Student: The target is the snake venom metalloproteinase adamalysin-2 from Crotalus adamanteus: QQNLPQRYIELVVVADRRVFMKYNSDLNIIRTRVHEIVNIINGFYRSLNIDVSLVNLEIWSGQDPLTIQSSSSNTLNSEGLWREKVLLNKKKKDNAQLLTAIEFKCETLGKAYLNSMCNPRSSVGIVKDHSPINLLVAVTMAHELGHNLGMEHDGKDCLRGASLCIMRPGLTPGRSYEFSDDSMGYYQKFLNQYKPQCILNKP

The starting minibinder is: SDDDDEPGHGFQVFTKKKYKEAIALLAKLQAEYREAVAAGDKKKAEETKELIEITKSMIRLYDNR

Computed backbone of the complex, before any changes:
């Protein structure tokens, strides 16, 4: 509809030790959950002509290799530094999303850098595993990925038809979520201004 | 300079106003569910139950903060 070019995001999801323990060390439960979350995210991104693929799921069963703190800003910074040094050497380095069971301060469910997709240090987001309902965590992760793609917040009451807007500043109960026209515009501006090269290639 | 003071980068649990609205919504949805079941409208009942579960999950998220 918006003549957006086809793009491909090769996503890495990292589940921290807190998530590992939360699900009683059952890797199959965590894998199933993360695959379902990414499938939902891919559905959201269809309207932007973006294919989102989970190319790696890393689950930290021992000590986390980065500092995860109740400060979401500090945790995001630690993830970015970790990604730049360690994860960058792995194939398909488009973006990494941390899934954690920590309680962030200030009622935060997620945080991400803006206009940062493909950047070795800042193409990252953090997401609290805040609900057993996959849709709700998927909306949260899609929201953070949207920031990485240049999307700023919608208004707090934003709707797209019957759907809630994914880029609202806070999570609202609903069954259907979509990106707004403003989100699409921010993304197109991001593509034009930053020309992120890592999302051009098919996985 | 903390996380909640930087708009455009964070995603948060909903406000106290939205929390109160969610409580009211839950009561309305529970009534709608009972009506759908009584009417034998299986599709409406299933859809309403899903939204009840979502609404409860978000209420718990606010309660546990």

Tutor: Every structure and every verdict on binding here is predicted, not measured.

Student: What does changing the binder's phenylalanine 11 to alanine do?

Tutor: Predicted binding is far stronger, and this becomes the parent, the design that further replacements build on. Phe11, in a loop, occupies a pocket lined by the target's Thr140, His143 and Leu171. With alanine there, the loop shifts by one residue: Ala11 lies against target Lys111, while Gln12 enters the pocket and takes over the backbone hydrogen bonds to target Leu109 and Gly110. The gain probably comes from this new alignment.

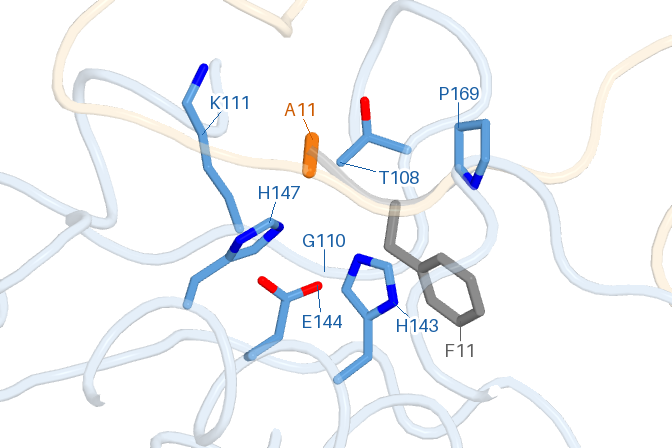
Phenylalanine 11 to alanine, with the old side chain gray, the new one orange, and target residues including Lys111 and His143 blue. Each close-up shows one of several predicted models, with close polar atoms joined by dashes; the text goes by what most predictions agree on, which may be fewer bonds.

Student: What about glutamine 12 to phenylalanine, valine 13 to glutamine and glutamate 47 to lysine?

Tutor: Predicted binding is about the same, so the parent stays. Phe12 reaches more of the pocket wall, including target Pro169 and Gly170, but gives up glutamine's hydrogen bonds to Thr140 and His143. In the binder's second helix, Lys47 puts a positive charge beside target Arg175. Gains and losses may cancel.

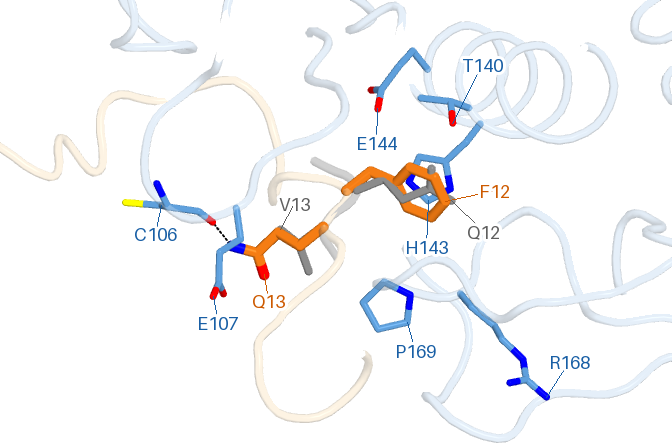
Glutamine 12 to phenylalanine and valine 13 to glutamine, with target Glu107, Thr140 and His143.

Student: And glutamine 12 to phenylalanine with valine 13 to threonine, tyrosine 19 to histidine and glutamate 32 to glutamine?

Tutor: The calculation favors this set, and all four enter the parent. Phe12 again fills the pocket, and Thr13 keeps valine's backbone bonds to target Pro169 and Leu171. Positions 19 and 32, in the first helix, make no lasting target contact. The ring plausibly helps when no repelling Lys47 accompanies it, though its share isn't isolated.

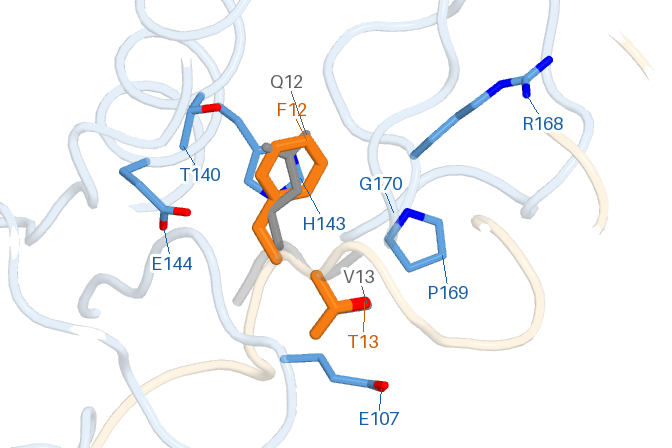
Glutamine 12 to phenylalanine and valine 13 to threonine, with target Glu107, His143 and Pro169.

Student: How about alanine 11 to serine, lysine 18 to glutamate, methionine 58 to isoleucine and leucine 61 to serine?

Tutor: Predicted binding hardly moves, and the parent is kept. Glu18 removes a positive charge near target Arg168 but loses lysine's hydrogen bond to Thr172. On the second helix, Ile58 still meets the target's hydrophobic Leu136, Leu171 and Pro173, while Ser61 trades packing against target His130 for a bond to its backbone. These look like even exchanges.

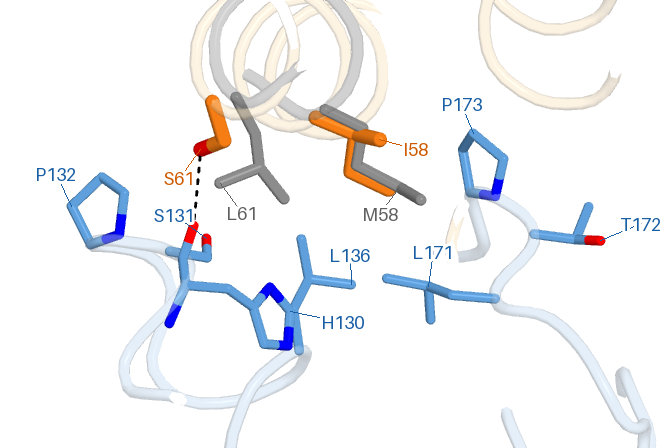
Methionine 58 to isoleucine and leucine 61 to serine, with target His130, Leu136 and Pro173.

Student: What follows from proline 7 to phenylalanine, threonine 13 to histidine, phenylalanine 14 to methionine and methionine 58 to leucine?

Tutor: They are predicted to diminish binding sharply and are dropped. His13 lacks threonine's backbone bond to target Leu171, and Met14 loses the ring's contact with target Leu109. Leu58 keeps methionine's partners, so the loop is the likelier source of trouble.

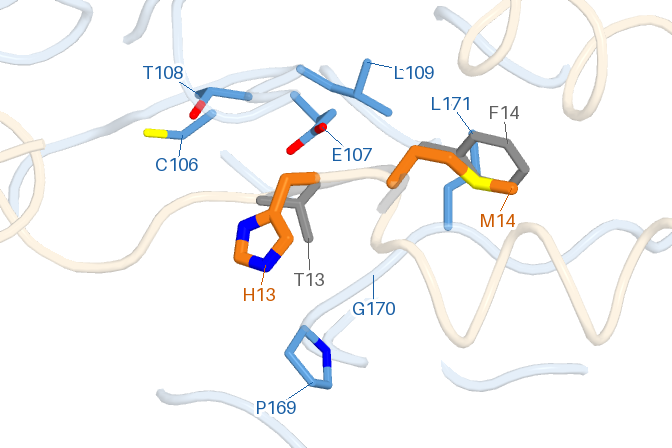
Threonine 13 to histidine and phenylalanine 14 to methionine, with target Glu107, Leu109 and Leu171.

Student: Suppose the step is alanine 11 to serine, phenylalanine 12 to methionine, isoleucine 54 to tryptophan and leucine 61 to tyrosine?

Tutor: It is heavily disfavored, so the parent stands. No reliable placement of the binder emerges, leaving the new contacts unknown. In the parent, Phe12 fills the pocket and Ile54 nestles among target Ile133, Leu136 and Pro173. Losing the ring or crowding the helix face could each be responsible.

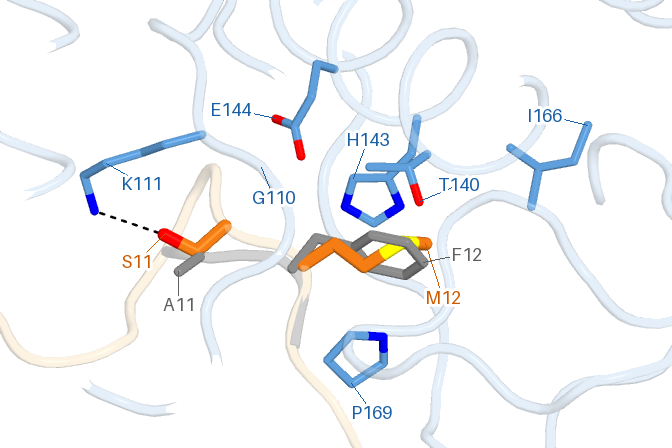
Phenylalanine 12 to methionine and alanine 11 to serine, with target Lys111, Thr140 and His143.

Student: And alanine 11 to serine, phenylalanine 12 to isoleucine, phenylalanine 14 to tryptophan and glutamate 47 to aspartate?

Tutor: Predicted binding is much weaker, and none is kept. Ile12 retains the backbone bonds but misses target Thr140 and Pro169. Trp14 reaches target Pro173, while the binder's Leu25, Leu51 and Thr55 lose touch with it. An underfilled pocket and displaced helices may outweigh Asp47's salt bridge to target Arg175.

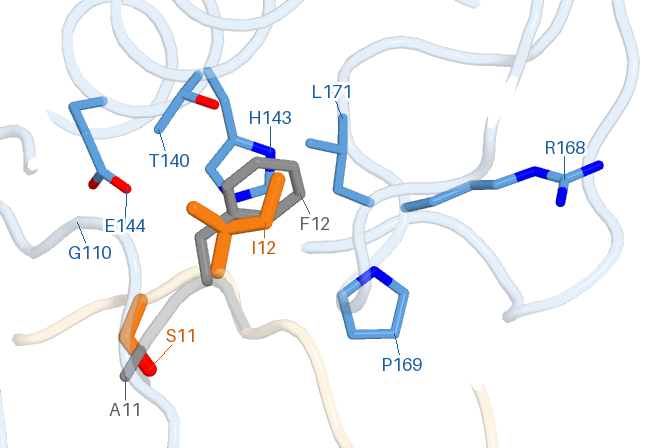
Phenylalanine 12 to isoleucine and alanine 11 to serine, with target Thr140, His143 and Pro169.

Student: What of threonine 13 to histidine, lysine 18 to threonine and methionine 58 to lysine?

Tutor: The calculation strongly disfavors them, and the parent remains. The modelled complex is too uncertain to read. Lys58 would bring a charge to where methionine meets target Leu136 and Leu171, which is usually costly, and His13 is also suspect, having appeared in an earlier large loss.

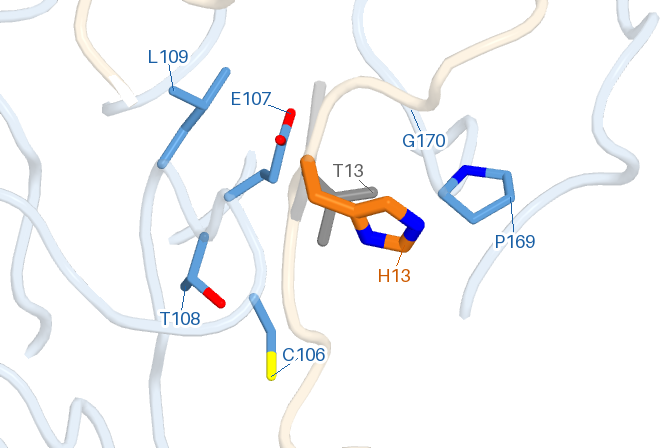
Threonine 13 to histidine, with target Glu107, Thr108 and Pro169.

Student: How do histidine 9 to valine, glycine 10 to arginine, methionine 58 to isoleucine and leucine 61 to serine fare?

Tutor: Predicted binding is far weaker, so they are set aside. Arg10 gains a salt bridge to target Glu152, but the binder's Thr13 and Lys16 lose contacts with target Glu107. Ile58 and Ser61 were tolerated together earlier, which points toward positions 9 and 10. Perhaps the loop needs glycine's flexibility.

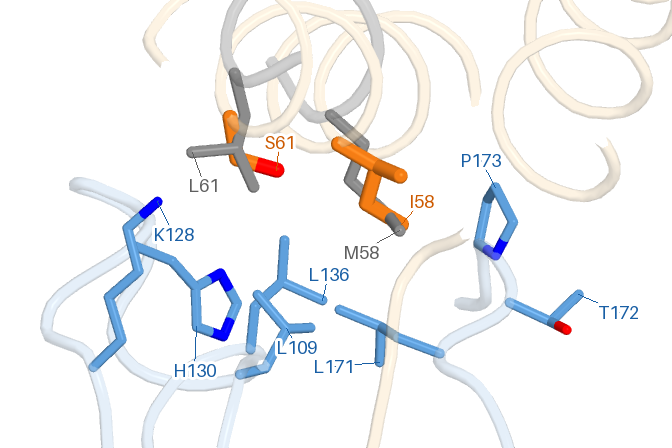
Methionine 58 to isoleucine and leucine 61 to serine, with target His130, Leu136 and Leu171.

Student: What happens with glutamate 6 to asparagine, proline 7 to asparagine, isoleucine 54 to leucine and tyrosine 62 to phenylalanine?

Tutor: This step is predicted to diminish binding greatly and isn't carried forward. Without a hydroxyl, Phe62 cannot make tyrosine's hydrogen bond to target Glu107. Leu54, branched differently from isoleucine, loses target Pro173, and Asn7 gives up proline's contact with target Tyr113. Any of these could contribute.

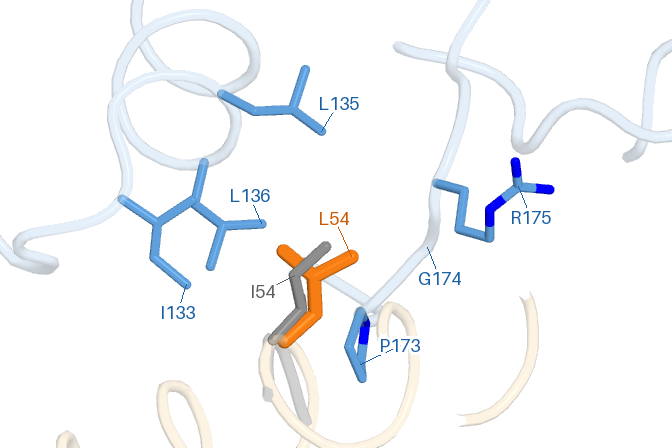
Isoleucine 54 to leucine, with target Ile133, Leu136 and Pro173.

Student: And histidine 9 to glutamate, threonine 13 to glutamine and glutamate 50 to lysine?

Tutor: The calculation is about indifferent, leaving the parent in place. Gln13 preserves the backbone bonds to target Pro169 and Leu171 and adds a bond to Cys106, while Glu9's backbone bonds to target Lys111. That may offset Lys50, which turns a salt bridge with target Arg175 into a meeting of like charges.

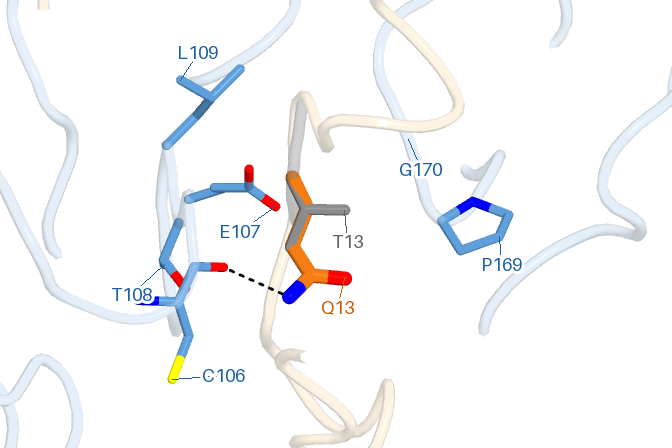
Threonine 13 to glutamine, with target Cys106, Glu107 and Pro169.

Student: What about lysine 16 to tyrosine, glutamate 53 to leucine, threonine 55 to tyrosine and leucine 61 to glutamine?

Tutor: They are strongly disfavored and left behind. With no trustworthy arrangement of the complex, only the parent offers clues: Lys16's backbone bonds to target Glu107, Thr55 rests on target Pro173, and Leu61 on target His130. Tyrosine might be too large at 55, but that is a guess.

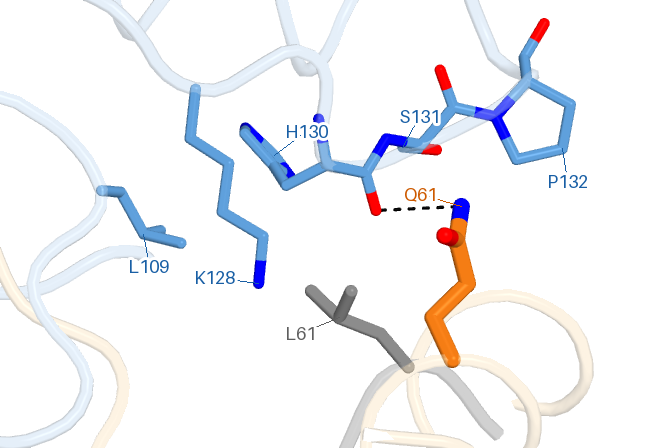
Leucine 61 to glutamine, with target Leu109, His130 and Ser131.

Student: What comes of glutamate 21 to alanine, alanine 27 to proline and leucine 61 to serine?

Tutor: They are predicted to boost binding slightly, giving a new parent. Ser61's hydroxyl bonds to the backbone of target His130, replacing leucine's packing, while positions 21 and 27 in the first helix have no steady partner on the target. Ser61 has also appeared in a neutral step and a losing one, so the contacts don't settle the cause.

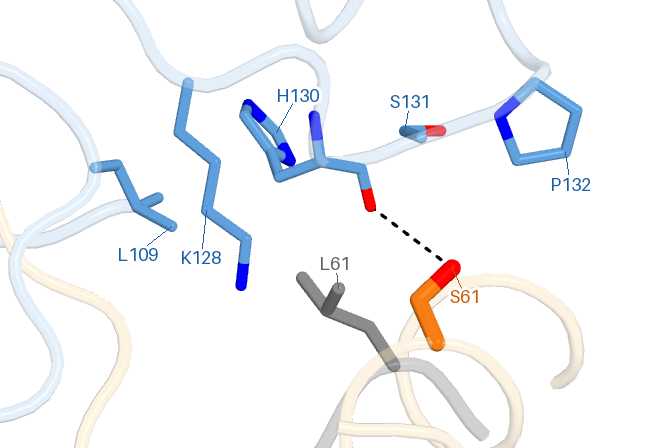
Leucine 61 to serine, with target Lys128, His130 and Ser131.

Student: And threonine 15 to serine alone?

Tutor: Predicted binding is essentially unchanged, and Thr15 stays. Either loop residue only grazes target Glu107, so threonine's extra methyl group seems to matter little.

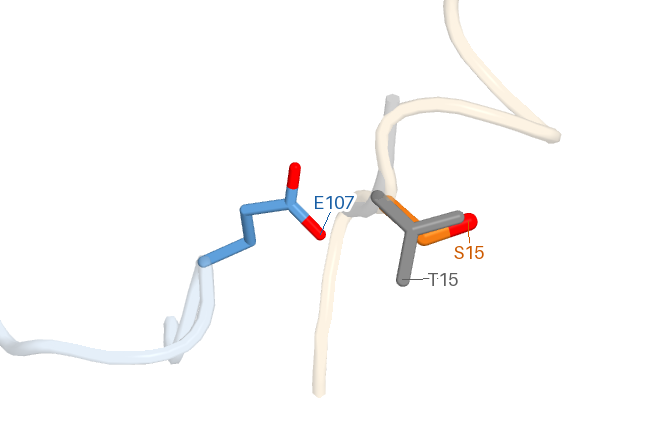
Threonine 15 to serine, with target Glu107.

Student: How about lysine 18 to glutamine?

Tutor: It is neither favored nor disfavored to any clear degree, so Lys18 remains. Gln18 removes the like charge near target Arg168 and swaps a hydrogen bond to Thr172 for one to the backbone of Leu171. Together with the earlier glutamate, this suggests that charge here matters little.

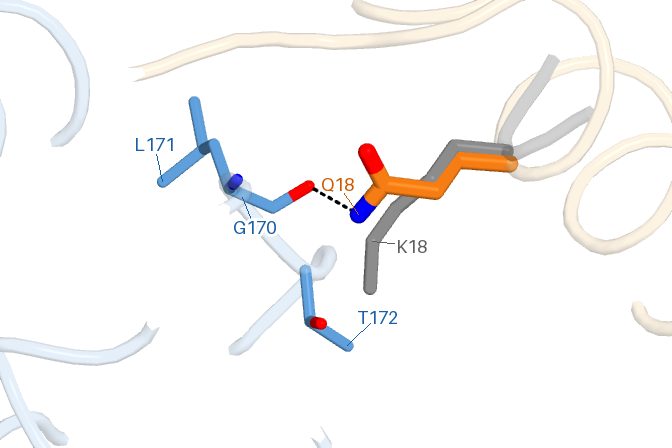
Lysine 18 to glutamine, with target Gly170, Leu171 and Thr172.

Student: Which design comes out best overall?

Tutor: The current parent, with a confidently modelled interface and far stronger predicted binding than the start. It carries Ala11, Phe12, Thr13, His19, Ala21, Pro27, Gln32 and Ser61: SDDDDEPGHGAFTFTKKKHKAAIALLPKLQAQYREAVAAGDKKKAEETKELIEITKSMIRSYDNR

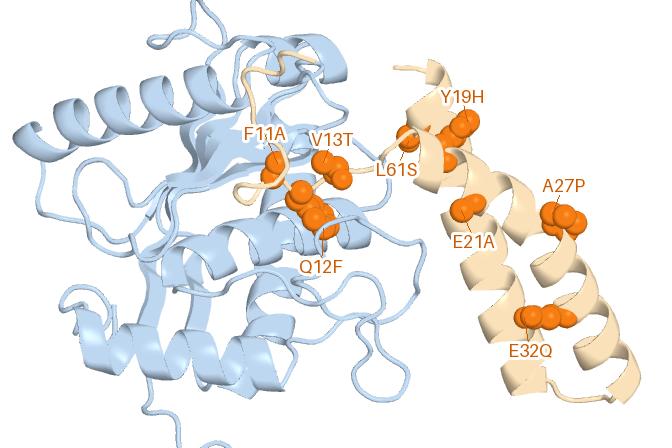
The whole final complex, with the target pale blue, the binder pale orange and side chains that differ from the start as orange spheres.

Student: So what does this target want from a binder?

Tutor: The predictions favor a loop whose backbone at positions 12 to 14 pairs with the target's Glu107, Leu109 and Gly110 on one side and Pro169 and Leu171 on the other. The favored pattern is a small residue at 11, phenylalanine at 12 in the pocket by target His143, a residue such as threonine or glutamine at 13 that preserves the backbone bonds, and phenylalanine at 14.

On the second helix, they favor hydrophobic Ile54 and methionine or isoleucine at 58 against target Leu136 and Pro173, with Ser61 bonding to target His130 and Tyr62 to target Glu107. Charges at 18, 47 and 50 appear more negotiable.

They argue against histidine at 13, nonaromatic residues at 12, lysine at 58, added bulk at 10, 14, 54 or 55, and losing the hydroxyl at 62. Each of those warnings comes from combined replacements, so none is established on its own.